# Tuning a nanobody against a HotDog ACOT-type protein

Our target is a HotDog ACOT-type domain-containing protein from Aerococcus: MKKEAIVMKHCKETRVVQTHRIMPQETNSFGNMFGGQLLSLVDNSASVSASRMSRTVVMTAAMDKMNFLAPLPENDSVCVESFVSGVGKKSCEVFVKVLGEHLATGERYIAATSFMTFVAITDDPDFRMPEIVADSEEEAMICSGYDQRRQERLSQRQADQALHEKLTKQVFWLDEDYYKSGN

Our starting binder is a nanobody: QVQLQESGGGLVQAGGSLRLSCTTSGFTIRYVAMSWFRQAPGEEREFVGAIIGLDGITDYADSVKGRFTISRDNAKNTFYLQMNSLKTEDTAVYYCAASPNIHNYRSGELVYWGQGTQVTVSS

The two are predicted to dock like this:
Amino acid sequence: MKKEAIVMKHCKETRVVQTHRIMPQETNSFGNMFGGQLLSLVDNSASVSASRMSRTVVMTAAMDKMNFLAPLPENDSVCVESFVSGVGKKSCEVFVKVLGEHLATGERYIAATSFMTFVAITDDPDFRMPEIVADSEEEAMICSGYDQRRQERLSQRQADQALHEKLTKQVFWLDEDYYKSGN
Amino acid sequence: QVQLQESGGGLVQAGGSLRLSCTTSGFTIRYVAMSWFRQAPGEEREFVGAIIGLDGITDYADSVKGRFTISRDNAKNTFYLQMNSLKTEDTAVYYCAASPNIHNYRSGELVYWGQGTQVTVSS
């Protein structure tokens, strides 16, 4: 058994908080924030958390399903919080929590959650992500689920591989035979 | 800065008891897996037992089950090994270890180590 020194970072060292007021131009015709706008905030926040972990350029490798739990109406604020919740050798998982606030009353609510996976882009063959450690019970609860979530992601990727290999790169507007049946 | 410091080692007669402590700083022991390992002269370091995460679930090597008890005092950030019914084959340097990944506590890989404390069991 070896003694090894490992690099450790705390979840709070990777934590990102973004808050702003939801403006009418960010909403759909029902007055609720567009899903695409929210996804952009989520990816932006999570990529900063991942960058703080790796101190490299990072690339988004996966986004788990986003759980949309409540609408984000105009004139509420939206707060996106993220922190690194688990690591592989060159990858890390980022947990994202989206909080809404009714600005008139101060009532807060959880509007969405997601997990994202990022990969460090580096030429260093010996690169390894630091280990991640929690400083709160919420952080510890989220981090403790990482291995199971990772296994589920790997299983789903394997299940989807055959589908992805069968997809065509043809485009129907450039290939007159795209819709033709063969003999 | 992560630090682990063992104490409580010494010489004890077979059948006796000894209590080891591991004082830690730089992390919260309740949020990691805390393990004891030991290494006898000429042997590889072996897993002794662990207390894991928020729930405080324990796991022990077969060779020590029923004789050793692991506990922690989360308020003091201190981790303990109570060794009873000691045998000469328990003679080893005992190491405290912290694993940030709570599922990876048996292998001794990617963990933080203490400096070790000698336990010697005489016949």

Let's look at the site. The binder's CDR1 and CDR2 meet a target loop and helix spanning A134 to A140. CDR3 reaches the target's helical S144 and D147, along with E131, I6 and M8. Numbering is sequential along each chain, with no antibody scheme.

Every structure and outcome we discuss is computed, and none is measured. Each round compares a variant with the working design, the best one so far.

## Round 1: I102N

We begin in CDR3, where I102N replaces an isoleucine resting against the target's S144. Predicted binding is about the same, so we keep isoleucine. Positions 102 and 103 lose their contacts, while the binder's N101 gains a hydrogen bond to the target's E131, which may compensate.

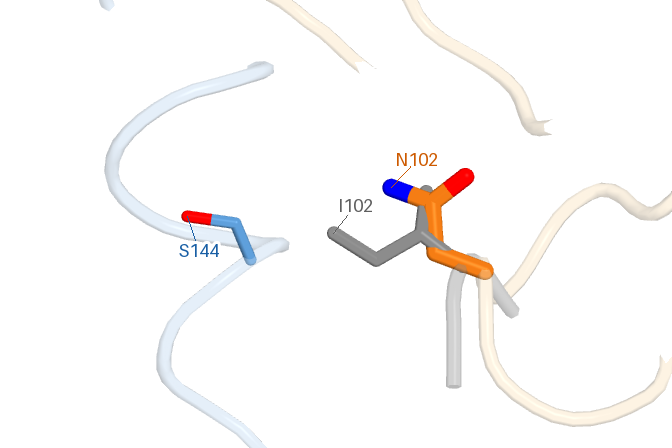
I102N beside the target's S144, with the old side chain gray, the new one orange and target residues blue. Dashes in these pictures mark polar contacts in a single prediction; some don't hold up in repeat predictions, and the text doesn't count them.

## Round 2: R30S

In CDR1, R30S replaces an arginine that forms a salt bridge with the target's E137. Predicted binding is weaker, and arginine stays. The variant has no reliable pose, but serine is presumably too short, and lacks the charge, to pair with that glutamate.

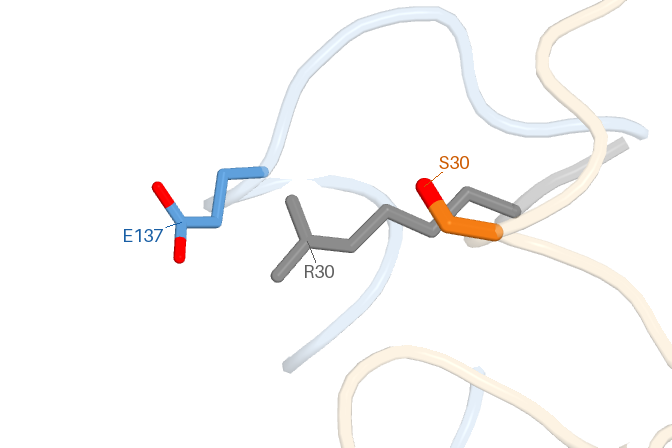
R30S with the target's E137.

## Round 3: L54W

L54W puts tryptophan in CDR2, where leucine touches the target's A140. The variant comes out far behind in the prediction, so we keep leucine. No convincing complex emerges, perhaps because the large ring cannot fit against the helix.

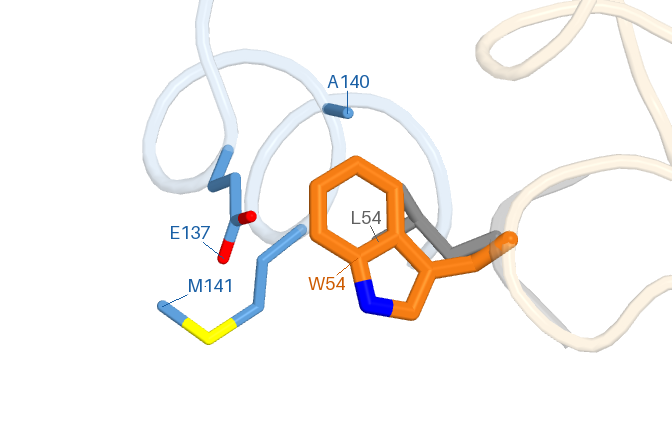
L54W near the target's E137, A140 and M141.

## Round 4: H103S

Back in CDR3, H103S replaces a histidine that hydrogen-bonds to the target's S144 backbone and leans on D147. Predicted affinity is higher, and this becomes the working design. Serine hydrogen-bonds to D147 while staying close against it, and the binder's L54 now reaches the target's M141. A small hydroxyl side chain may let the surfaces settle together.

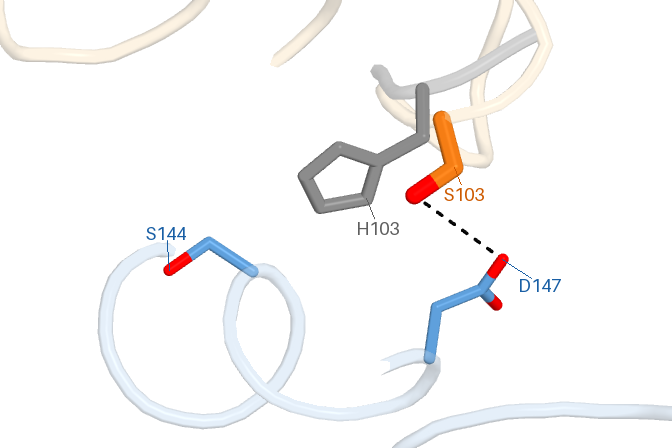
H103S with the target's S144 and D147.

## Round 5: R30I

R30I swaps the arginine paired with the target's E137 for a branched hydrophobic residue. Predicted binding is much weaker, so arginine remains. We have no dependable pose, but both substitutions here remove the positive charge, and isoleucine may add the cost of a nonpolar group beside an acid.

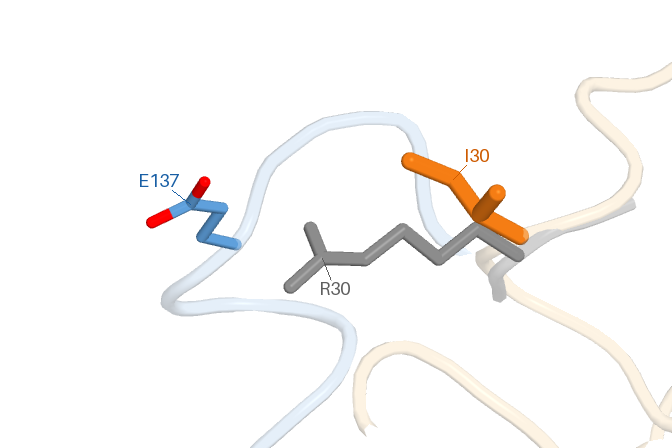
R30I beside the target's E137.

## Round 6: P100K

P100K brings lysine into CDR3, where proline lies against the target's E131. Predicted affinity is far lower, and we keep proline. Despite the chance of a charge pair, the binder cannot be placed with confidence. The loop may need proline's compact, rigid ring.

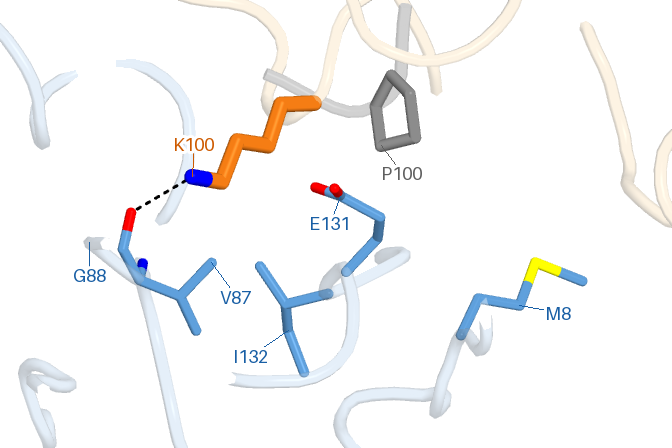
P100K among the target's M8, V87, G88, E131 and I132.

## Round 7: Y31L

Now consider Y31L in CDR1, where tyrosine lies along the target from A134 through E137 and touches A140. In the prediction, leucine comes out far behind, so tyrosine stays. The pose is uncertain, but a smaller side chain probably cannot cover the surface that the flat ring does.

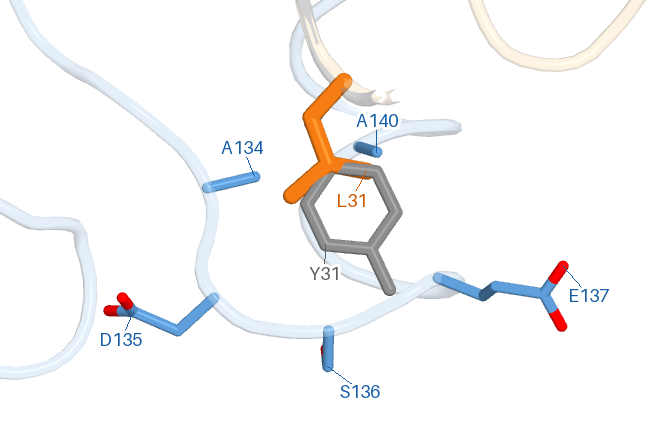
Y31L laid onto the working design's pose, with the target's A134 through E137 and A140.

## Round 8: I52K/S103R

I52K/S103R changes a CDR2 isoleucine with no lasting target contact, and the CDR3 serine bonded to the target's D147. Predicted binding is much weaker, and neither mutation is kept. K52 stays disengaged, while R103 forms a salt bridge with D147. The binder's L54 leaves the target's M141, its I102 leaves S144, and its L110 shifts from E131 to I6.

So a new salt bridge guarantees nothing. Arginine's bulk may displace its neighbours, or lysine may disturb CDR2; we cannot separate the two.

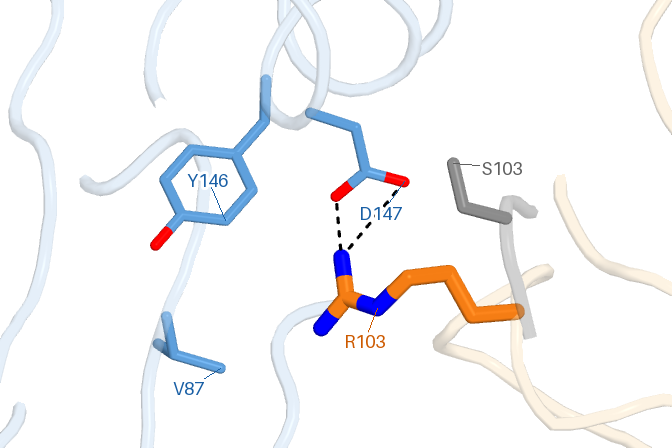
S103R with the target's V87, Y146 and D147.

## Round 9: P100S

P100S puts serine in place of the proline resting on the target's E131. This variant comes out behind in the prediction, and proline remains. Serine hydrogen-bonds to the target's E131 and I132 backbone and touches V133, so its contacts don't explain the result. The binder's L110 does lose E131, and, as with lysine, the loop may be less rigid.

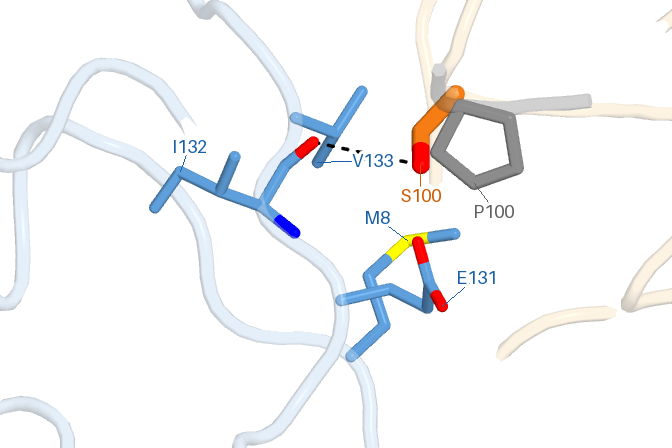
P100S near the target's M8, E131, I132 and V133.

## Round 10: N101W

Next door in CDR3, N101W replaces an asparagine that hydrogen-bonds to the target's D147. Predicted affinity is much lower, so we retain asparagine. No trustworthy pose results. Tryptophan probably sacrifices that bond and crowds a space suited to a small polar group.

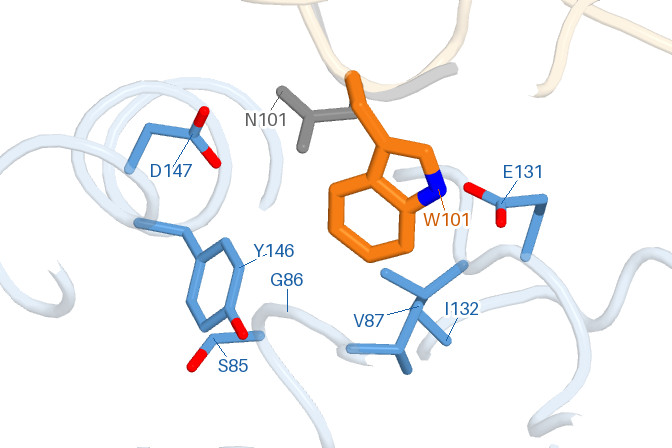
N101W laid onto the working design's pose, near target residues including V87, E131, Y146 and D147.

## Round 11: Y31P

Y31P puts proline where tyrosine covers the target's A134 through E137 and A140. The prediction puts it far behind, and the working design stands. The binder's placement is unresolved. Proline removes the aromatic surface, as leucine does, and may also bend CDR1.

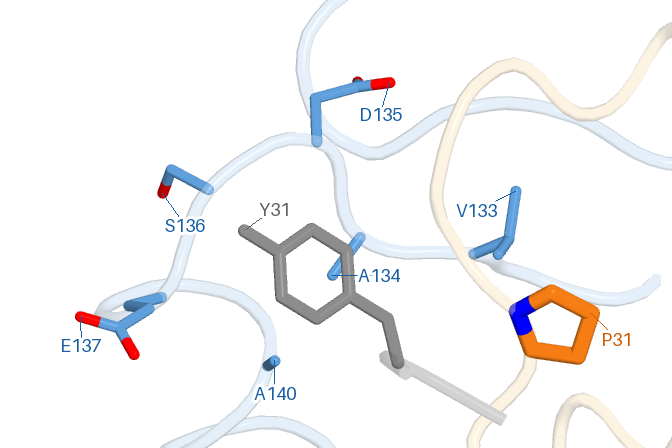
Y31P laid onto the working design's pose, with the target's V133 through E137 and A140.

## Round 12: Y31K/Y112V

Y31K/Y112V replaces that same CDR1 tyrosine and another in CDR3, which touches the target's I6 and M8 and hydrogen-bonds to their backbone. Predicted binding is far weaker, and we drop both mutations. There is no credible pose to inspect. Earlier rounds make position 31 a suspect, but this pair cannot assign the blame.

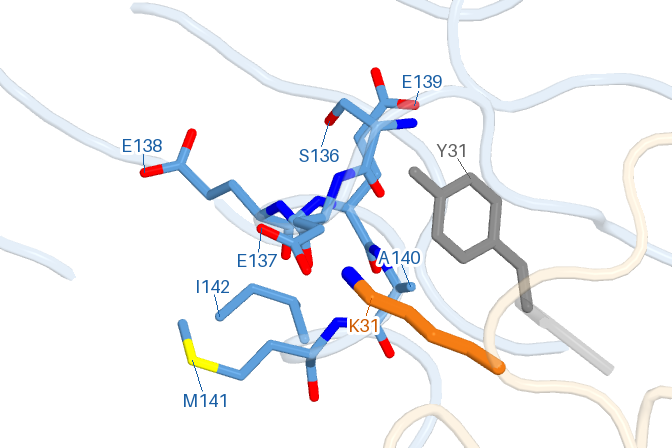
Y31K laid onto the working design's pose, beside the target's S136 through I142.

## Round 13: Y112I

Y112I changes only the CDR3 tyrosine that rests on, and bonds to, the target's I6 and M8. It comes out ahead in the prediction and joins the working design. Isoleucine loses the backbone hydrogen bonds but still touches both residues. This nonpolar patch seems well served by a compact hydrophobic side chain, though the contacts alone don't explain the gain.

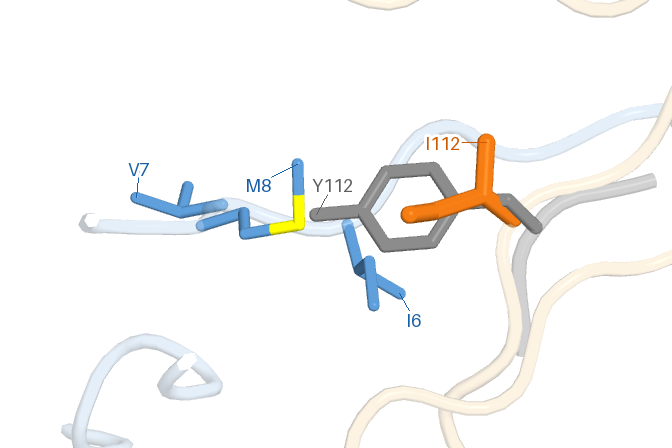
Y112I with the target's I6, V7 and M8.

## Round 14: G26S/N104R

G26S/N104R changes a CDR1 glycine whose backbone hydrogen-bonds to the target's H10, and a CDR3 asparagine with no stable target contact. Predicted binding is stronger, and we carry both forward. S26 keeps the backbone bond, R104 forms a salt bridge with the target's E131, and the binder's F27 now meets the target's M8. The charge pair is a plausible contributor, but neither mutation is tested alone.

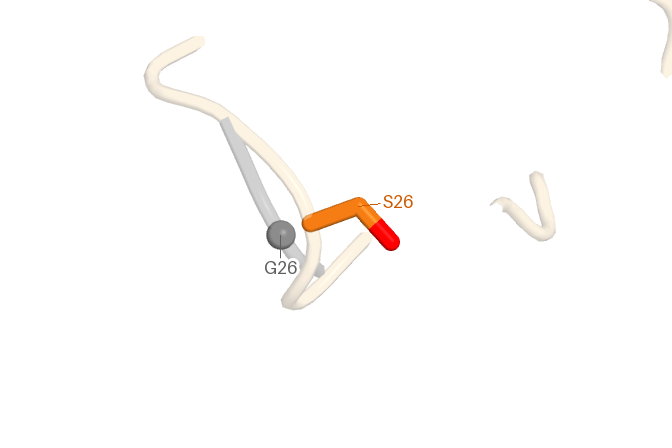
G26S, with no target residue close enough to be drawn.

## Round 15: Y31I

Y31I replaces the tyrosine that spans the target's loop and helix and hydrogen-bonds to the E137 backbone. Predicted affinity is far lower, so tyrosine stays. The complex is too uncertain to read, but as with leucine, hydrophobicity apparently cannot stand in for the ring and its hydroxyl.

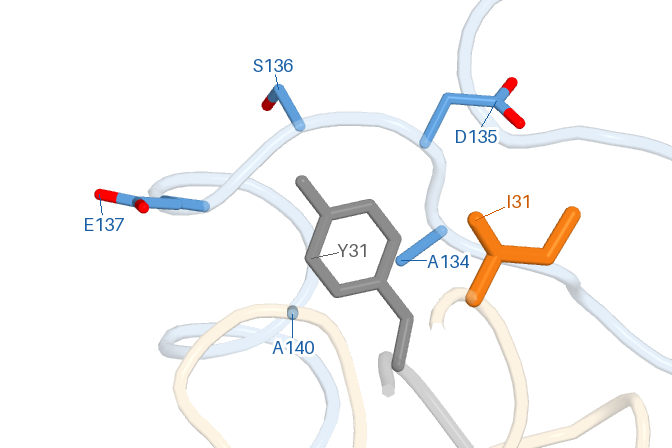
Y31I with the target's A134 through E137 and A140.

## Round 16: S26F

S26F puts phenylalanine where serine's backbone bonds to the target's H10. The two designs come out about level in the prediction, and we keep serine. The bond persists, and the binder's P100 gains contact with the target's I6. A contact made through the backbone probably leaves the side chain free to vary.

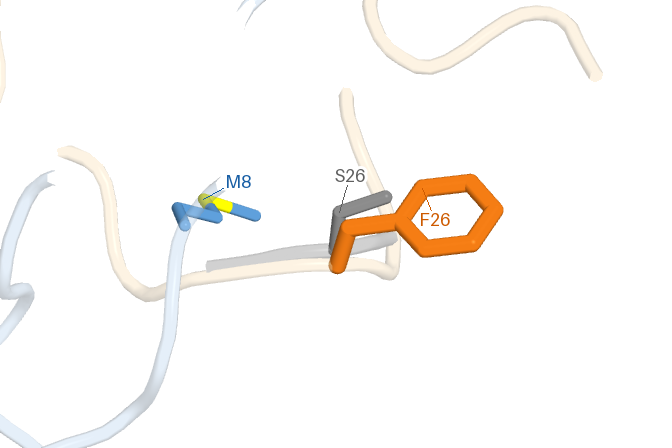
S26F near the target's M8.

## What this target wants from a binder

The best design in the series carries G26S/H103S/N104R/Y112I, and its predicted binding is much stronger than the starting nanobody's, with a confidently modelled interface.

Here is its sequence: QVQLQESGGGLVQAGGSLRLSCTTSSFTIRYVAMSWFRQAPGEEREFVGAIIGLDGITDYADSVKGRFTISRDNAKNTFYLQMNSLKTEDTAVYYCAASPNISRYRSGELVIWGQGTQVTVSS

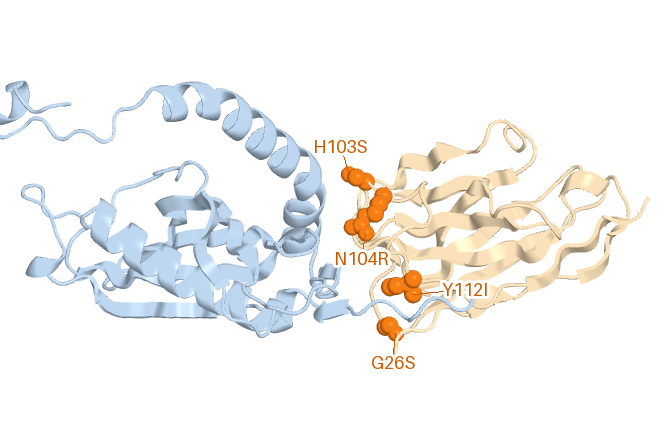
The whole final complex, with the target pale blue, the binder pale orange and side chains that differ from the start as orange spheres.

Along the target's A134 to M141 stretch, the predictions favor a binder with tyrosine at 31, a positive arginine at 30 facing E137, and a moderately sized leucine at 54. Facing the target's D147, they favor small hydrogen-bonding residues, the binder's N101 and S103.

Near the target's E131, they favor proline at 100, and arginine at 104 looks useful, though it is only tested alongside G26S. Against the target's I6, they prefer isoleucine to tyrosine at 112. Binder positions 26 and 102 tolerate the changes tried.

The predictions argue against replacing the binder's Y31 or P100, removing the charge at 30, or putting tryptophan at 54 or 101, and they suggest caution with bulk at 103. On this surface, an added hydrogen bond or salt bridge seems to help only when the side chain also fits.